The target is an ArnR1-like winged helix-turn-helix domain-containing protein, possibly one domain of it: MALSKTQTKRLGGILTLMFGDDIPSDLLTTLITDGYIKVNGQKYDLTEKGLDEKNRLCTLAGLNIMYSSEKKETLK

The starting binder is a 122-residue nanobody: QVQLQESGGGLVQAGGSLRLSCAVSGSSVNPDYMGWYRQAPGKQREFVASIIFDIFIYYRDSVKGRFTISRDNAKNTVYLQMNSLKPEDTAVYYCNAKTGIDLVRGNIPSYWGQGTQVTVSS

The predicted pose of the binder on its target:
């Protein structure tokens, strides 16, 4: 199943940041402006909106990606 | 444990081509993230290309259009086809695998190869 061009950039950008890599600055600005990513010092965090969008787009793309932080068990 | 072994480096004239290979072993699961980095003498290691879930491909701007990353999951090998090589591409090229992904600011497990030298003469 193919994502739209915009959805592909959004999901790919989010996933790349979550792997700890940088993304192009214009894409980063878009993700921050749209509320998917927030600045945390010199690092970036995924917002609740960003996490929900990542999960929605992964479902549309047929990907089953789960973080340890997304487990039913809370990280302690 | 994931182990990575690069090959395919060498000496090539400007405008030429090389194809780097990165053989992945020691794991029963293919890493979701594979990437190439490079380091020239006196410089910090820099990102070159990545392929994530065989879907998301990213390149450093200076190599876009000249380099192509690809992956053969049946052979557990990642490739970097390098065309139109320039002297500034001269570096040790490293294969990188990341075996985790996390929202929380923890360390993401990462594995590196030993590197392969690419030298582009003018």
């Amino acid at each position: 199943m193919a994502l739209s061009k915009t959805q592909t950039k959004r999901l790919g950008g989010i996933l790349t940041l979550m792997f700890g890599d940088d993304i192009p600055s214009d894409l980063l600005t878009t993700l921050i402006t749209d509320g998917y990513i927030k600045v945390n010092g010199q690092k970036y965090d995924l917002t609740e909106k960003g996490l929900d969008e990542k999960n929605r787009l992964c479902t549309l793309a047929g990907l089953n990606i789960m973080y340890s932080s997304e487990k039913k068990e809370t990280l302690k | 444990q994931v182990q990575l072994q690069e090959s395919g480096g060498g000496l090539v004239q400007a405008g030429g081509s090389l194809r780097l290979s990165c053989a992945v072993s020691g794991s029963s699961v293919n890493p979701d993230y594979m990437g190439w980095y490079r380091q020239a003498p006196g410089k910090q290691r820099e990102f070159v290309a990545s392929i994530i879930f065989d879907i998301f491909i990213y390149y450093r701007d200076s190599v876009k259009g000249r380099f192509t990353i690809s992956r053969d999951n049946a052979k557990n090998t990642v490739y970097l086809q390098m065309n139109s090589l320039k002297p500034e591409d001269t570096a040790v090229y490293y294969c990188n695998a990341k075996t985790g992904i996390d929202l929380v600011r923890g360390n993401i497990p990462s594995y590196w190869g030993q590197g392969t030298q690419v030298t582009v003469s003018s």

The site combines helical target residues, including Leu15, Met18 and Phe19, with loops carrying Asp21 and Leu63 to Tyr67. Numbering runs sequentially along each chain, not by an antibody scheme. All structures and binding outcomes here are computed, not measured. Each step mutates the parent, the best nanobody so far, which is kept unless stated otherwise.

## Step 1: Tyr33→Phe/Phe56→Asn

In CDR1, Tyr33 lies against target Phe19 and hydrogen-bonds to Asp21; in CDR2, Phe56 covers target Thr8, Leu11, Gly12, Leu15 and Leu63. Predicted binding is weaker, and the variant cannot be placed reliably. Losing the hydroxyl, putting a small amide on a largely hydrophobic patch, or both may be responsible.

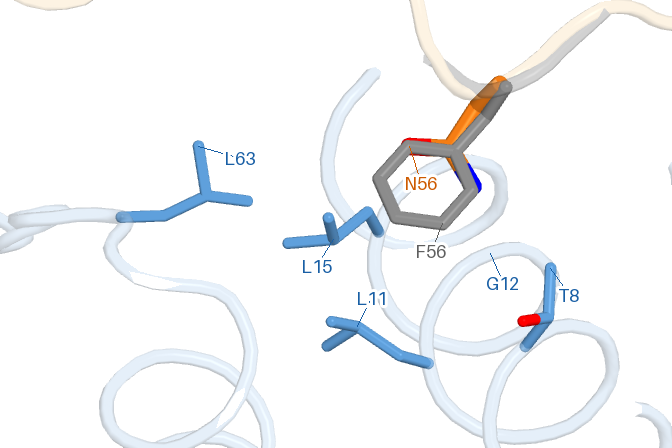
Phe56→Asn overlaid on the parent's pose near target Leu11, Leu15 and Leu63, with the old side chain gray, the new orange and target residues blue. These views use one predicted model apiece and draw its polar contacts as dashes; the text counts only contacts that most of the models share.

## Step 2: Ile52→Trp/Tyr58→Phe

Both positions are in CDR2. Ile52 touches target Thr16 and Phe19, while Tyr58 hydrogen-bonds to the target backbone at Gly12 and Gly13. The variant is predicted to bind worse, and its pose is uncertain. Tryptophan may be too bulky here, although the lost hydroxyl cannot be assessed separately.

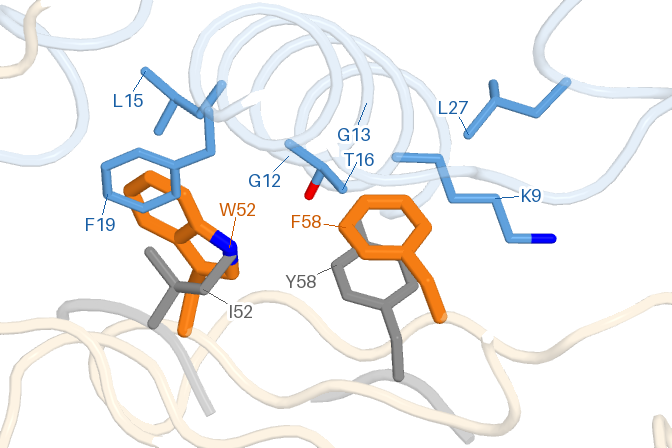
Ile52→Trp and Tyr58→Phe with target Gly12, Gly13, Thr16 and Phe19.

## Step 3: Tyr33→Asp/Arg105→Lys

Tyr33 contacts target Phe19 and Asp21, and Arg105 in CDR3 rests against target Lys43. Predicted binding weakens, with no dependable model of the complex. A carboxylate at 33 would probably repel target Asp21, whereas the mutation at 105 preserves charge.

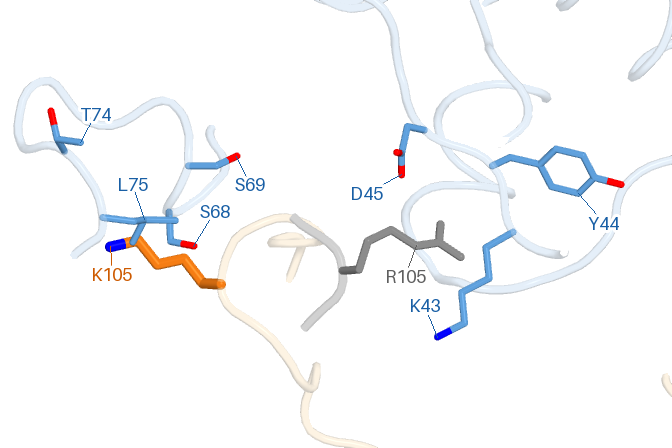
Arg105→Lys overlaid on the parent's pose near target Lys43, Tyr44 and Asp45.

## Step 4: Ile52→Thr/Ile101→Lys

Ile52 meets target Thr16 and Phe19; Ile101 in CDR3 sits among target Met18, Phe19, Ile65 and Tyr67. The pair is predicted to bind worse. No trustworthy pose emerges, but both mutations bring polar groups to largely nonpolar surfaces, which is plausibly costly.

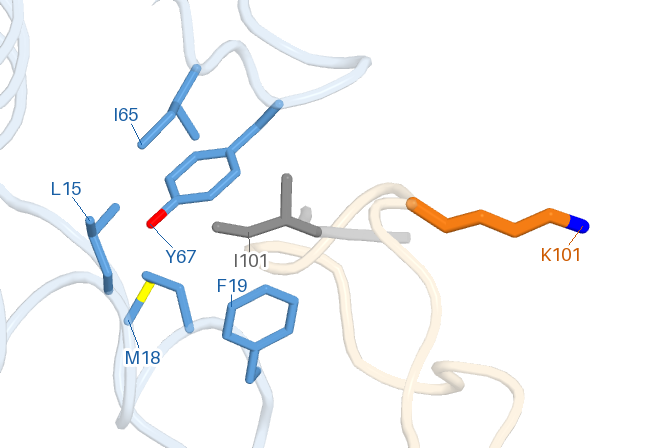
Ile101→Lys among target Met18, Phe19, Ile65 and Tyr67.

## Step 5: Tyr33→Ala/Lys98→Val/Asp102→Ile

Tyr33 hydrogen-bonds to target Asp21. In CDR3, Lys98 forms a salt bridge with that aspartate and a hydrogen bond to the Phe19 backbone, while Asp102 only grazes target Met18 and Tyr67 to Ser69. Predicted binding is weaker and the placement unresolved. Stripping Asp21 of these polar partners is a likely cause.

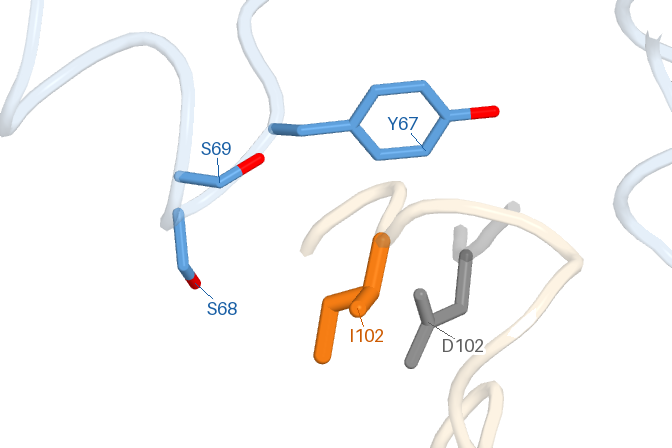
Asp102→Ile beside target Tyr67, Ser68 and Ser69.

## Step 6: Asp32→Thr/Ile108→Pro

Asp32 in CDR1 brushes target Phe19, and Ile108 in CDR3 packs against it. Predicted binding is stronger, so this variant becomes the parent. Thr32 and Pro108 both contact Phe19; Ile52 now reaches target Leu15, and Ile101 gains a backbone hydrogen bond with target Met66. Threonine may suit the aromatic ring better than a charge does, and proline may stiffen the loop, but their effects are not separated.

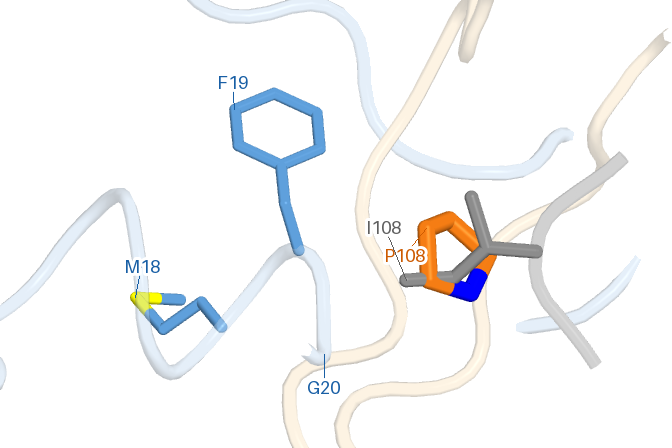
Ile108→Pro beside target Met18, Phe19 and Gly20.

## Step 7: Ile52→Leu/Pro108→Asn

Ile52 contacts target Leu15, Thr16 and Phe19, and Pro108 also touches Phe19. This variant is predicted to bind worse and has no reliable pose. Leucine's different branching may fit poorly, or asparagine may sacrifice the proline's nonpolar contact and rigidity.

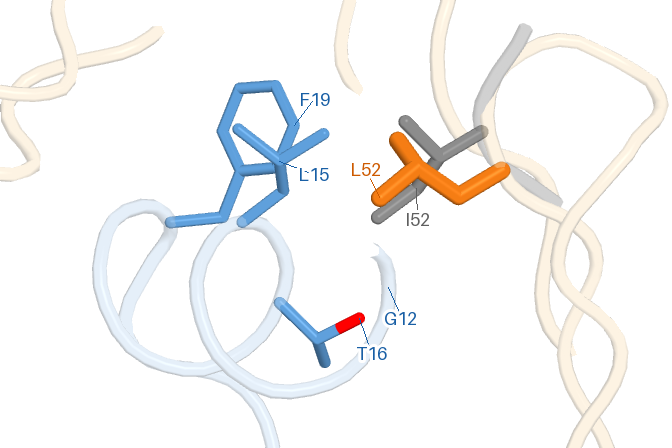
Ile52→Leu near target Leu15, Thr16 and Phe19.

## Step 8: Ile52→Lys/Pro109→Tyr

Ile52 lies against target Leu15, Thr16 and Phe19, while Pro109 in CDR3 touches target Ser68. Predicted binding is much weaker, and the complex cannot be modelled with confidence. Burying a charge beside Leu15 and Phe19 is probably unfavorable, and replacing the proline may also disturb CDR3.

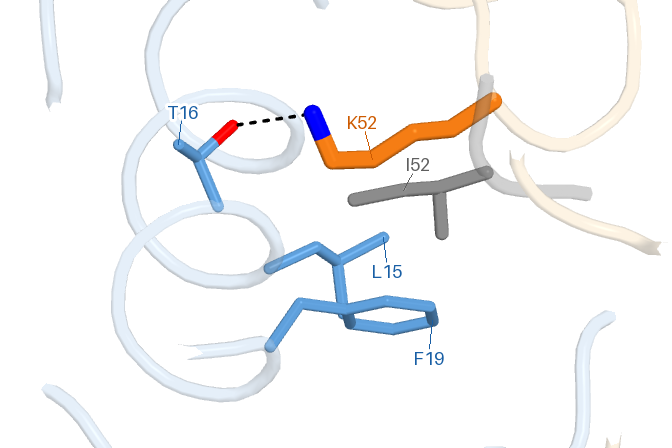
Ile52→Lys facing target Leu15, Thr16 and Phe19.

## Step 9: Thr32→Ser/Ile101→Ala

Thr32 touches target Phe19. Ile101 contacts target Met18, Phe19, Ile65 and Tyr67, with backbone hydrogen bonds to Met66 and Ser68. Predicted binding is essentially unchanged, and the parent stays. Ser32 largely withdraws from Phe19, and Ala101 loses Ile65 and Tyr67. However, Ala101 keeps its backbone bonds and adds another to Ser68, while Asp102 pairs with the target Met18 backbone. These bonds may offset the lost packing.

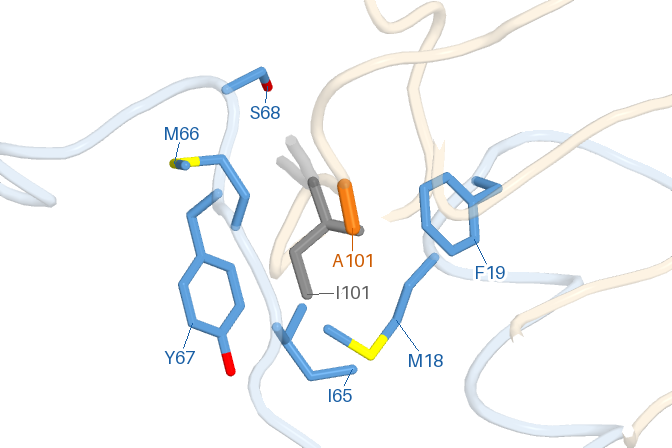
Ile101→Ala with target Met18, Phe19 and Ile65 to Ser68.

## Step 10: Ile57→Thr/Gly100→Ser

Ile57 in CDR2 has no persistent target contact, and Gly100 in CDR3 skims target Phe19 and Met66 to Ser68. The variant is predicted to bind better and becomes the parent. Ser100 settles against target Met66, Tyr67 and Ser68, although Pro109 loses Ser68. A small side chain may fill space that glycine leaves empty; Thr57 stays clear of the target but could contribute indirectly.

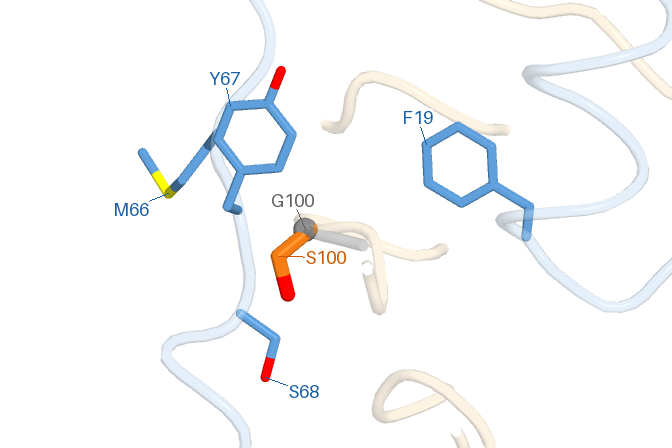
Gly100→Ser beside target Met66, Tyr67 and Ser68.

## Step 11: Ile52→Val/Leu103→Glu

Ile52 spans target Leu15, Thr16 and Phe19; Leu103 in CDR3 rests on target Met18 and Tyr67. Weaker binding is predicted. Val52 retains only Phe19, Glu103 scarcely reaches target Met18 and Ser69, and Ser100 loses Tyr67. Reduced nonpolar packing at both mutated positions probably explains the decline.

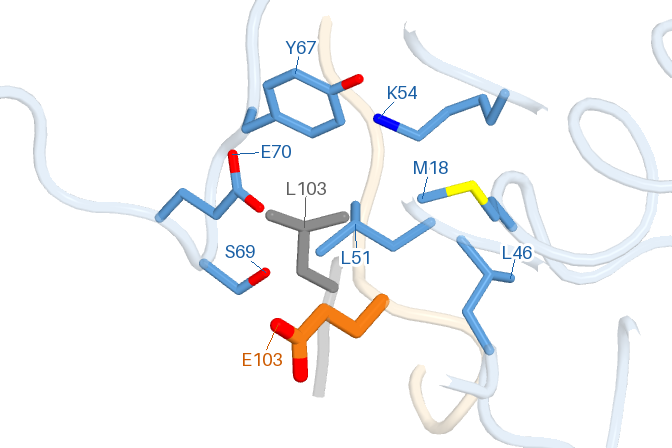
Leu103→Glu near target Met18, Tyr67 and Ser69.

## Step 12: Phe53→Leu/Leu103→Trp

Phe53 in CDR2 lies along target Leu63, Asn64 and Ile65, and Leu103 touches target Met18 and Tyr67. The variant is predicted to bind much worse. Leu53 loses Asn64, while Trp103 keeps the leucine's partners and adds target Leu46 and Leu51. These contacts do not explain so large a drop; the missing ring at 53 or crowding at 103 might.

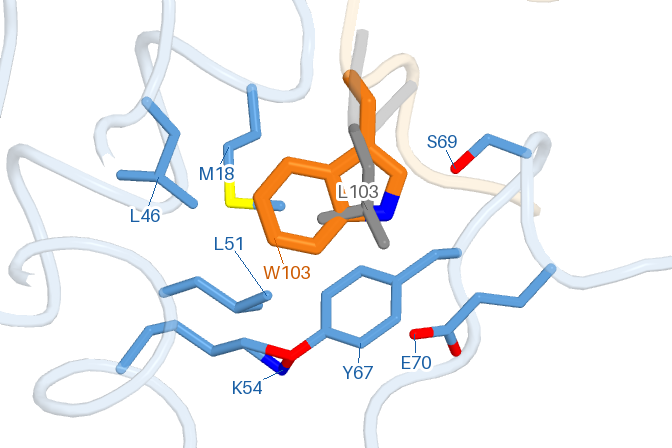
Leu103→Trp among target Met18, Leu46, Leu51 and Tyr67.

## Step 13: Ile52→Val/Thr99→Ser

Ile52 touches target Leu15, Thr16 and Phe19, whereas Thr99 in CDR3 only brushes target Met66. Predicted binding is weaker. Val52 again keeps just Phe19, and Ser99 has no lasting contact. Since Thr99 touches so little, the shorter reach of valine is the likelier cause.

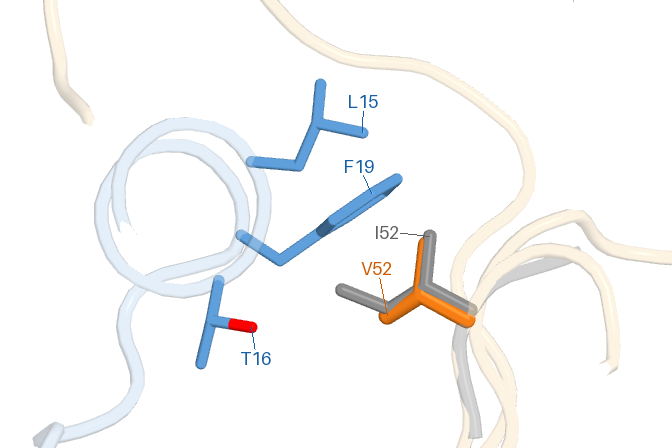
Ile52→Val with target Leu15, Thr16 and Phe19.

## Step 14: Ser100→Asp/Gly106→Leu

Ser100 sits against target Met66 to Ser68, and Gly106 in CDR3 grazes target Lys43. The pair is predicted to bind worse. Asp100 gains a hydrogen bond to target Ser68 and a salt bridge with Lys71, and Leu106 reaches target Met18. Yet Asp100 gives up Met66 and Tyr67, and Ile101 loses its backbone bond with Met66, suggesting that close fit along this loop matters more than an added ion pair.

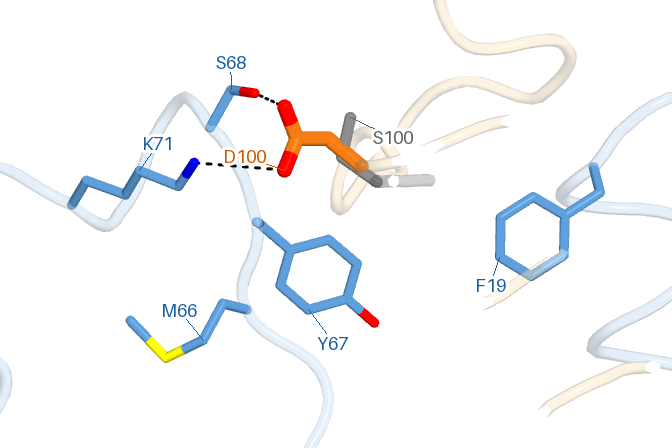
Ser100→Asp near target Met66, Tyr67, Ser68 and Lys71.

## Step 15: Ile52→Val/Tyr58→Phe/Thr99→Ile

Ile52 contacts target Leu15, Thr16 and Phe19. Tyr58 touches target Gly12, Thr16 and Pro24 and hydrogen-bonds to the Gly13 backbone; Thr99 skims target Met66. Predicted binding is far weaker, and the pose shifts. Val52 holds only Phe19, Phe58 packs against target Gly12, Gly13, Pro24 and Leu27 without the hydrogen bond, and Ile99 makes no stable contact. Leu103 gains target Phe19, but Tyr33 loses its bond to target Asp21, and Phe53 leaves target Leu63 and Asn64. The losses probably compound.

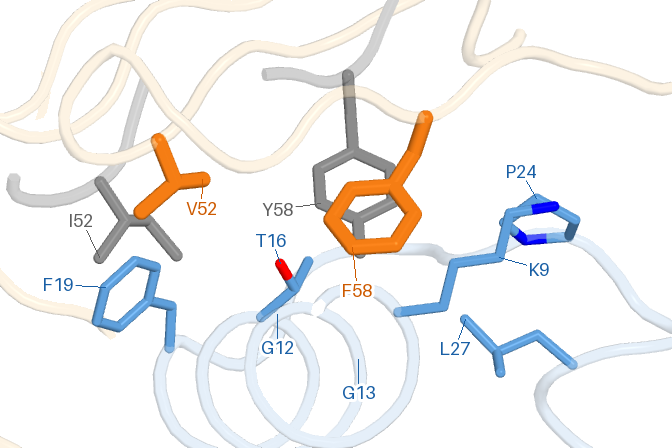
Ile52→Val and Tyr58→Phe with target Gly12, Gly13, Phe19, Pro24 and Leu27.

## Step 16: Ser50→Thr/Phe53→Leu

Ser50 in CDR2 lies just within reach of target Asp21, and Phe53 covers target Leu63 to Ile65. Much weaker binding is predicted, without a credible pose. Phe53→Leu is shared with step 12, which points to the aromatic ring as important, although neither step tests it alone.

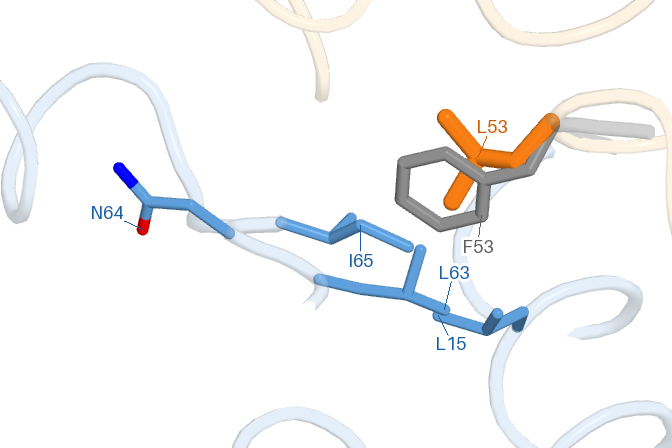
Phe53→Leu beside target Leu15, Leu63, Asn64 and Ile65.

## Step 17: Tyr33→Lys/Tyr58→Phe/Thr99→Arg

Tyr33 touches target Phe19 and hydrogen-bonds to Asp21. Tyr58 contacts target Gly12, Thr16 and Pro24 and bonds to the Gly13 backbone, while Thr99 brushes target Met66. The variant is predicted to bind much better and replaces the parent.

The pose shifts. Lys33 keeps Phe19 and forms a salt bridge with Asp21, Phe58 rests on target Gly12, Pro24 and Leu27, and Arg99 only grazes Phe19. Ser100 and Leu103 gain target Ile65, and Leu103 also gains Phe19. In exchange, framework Tyr37 loses its bond to Asp21, Ile52 loses target Thr16, and Phe53 loses target Asn64. Charge pairing at 33 is a plausible driver, since phenylalanine, aspartate and alanine there all accompany weaker predicted binding, but no mutation is isolated. Tyr58→Phe also appears in steps 2 and 15, so its effect may depend on the accompanying mutations.

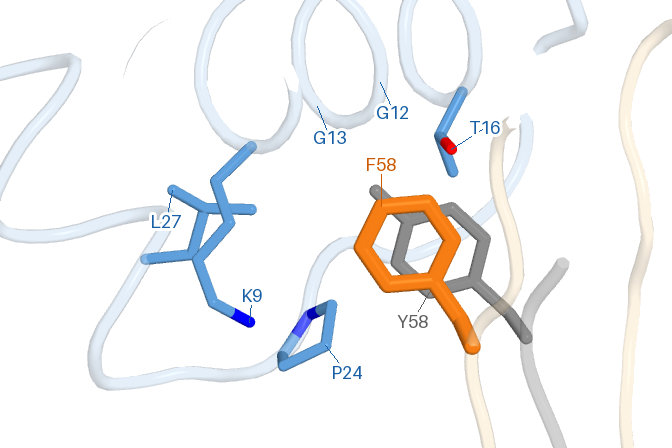
Tyr58→Phe near target Gly12, Pro24 and Leu27.

The step 17 variant is the best design overall, with a confidently modelled interface and far stronger predicted binding than the start. It carries Asp32→Thr/Tyr33→Lys/Ile57→Thr/Tyr58→Phe/Thr99→Arg/Gly100→Ser/Ile108→Pro.

Its sequence is: QVQLQESGGGLVQAGGSLRLSCAVSGSSVNPTKMGWYRQAPGKQREFVASIIFDIFTFYRDSVKGRFTISRDNAKNTVYLQMNSLKPEDTAVYYCNAKRSIDLVRGNPPSYWGQGTQVTVSS

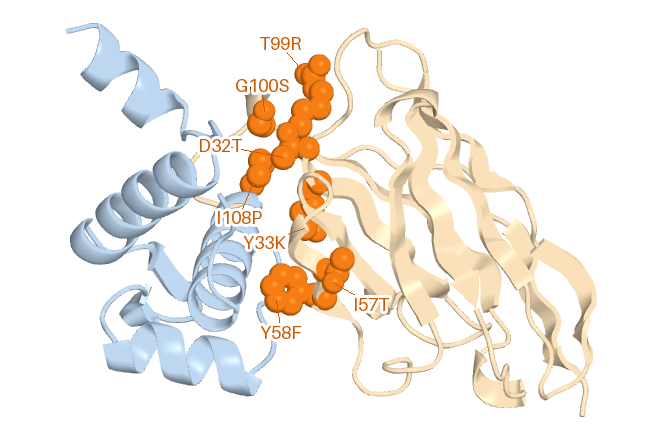
The final complex, with the target pale blue, the nanobody pale orange and side chains that differ from the start as orange spheres.

The predictions favor a binder that surrounds target Phe19 with nonpolar surface and offers positive charge to target Asp21. Nanobody Lys33 and Lys98 do both, while Thr32, Ile52, Leu103 and Pro108 add packing around the ring. In CDR2, the favored arrangement is isoleucine at 52, phenylalanines at 53 and 56 and isoleucine at 55, together covering target Leu11, Leu15, Leu63 and Ile65, with an aromatic residue at 58 over Gly12 and Pro24. In CDR3, it is a small, neutral side chain at 100 and leucine at 103, which in the final model contacts target Met18 and Ile65 to Tyr67 and hydrogen-bonds to Ser68 through its backbone.

The predictions argue against replacing Ile52, since every substitute tried accompanies weaker modelled binding, and against shrinking Phe53 or Phe56, removing Lys98, or placing acidic residues at 33, 100 or 103. Because mutations always come in groups, these preferences remain inferences, best supported where a pattern recurs, as at positions 52 and 53.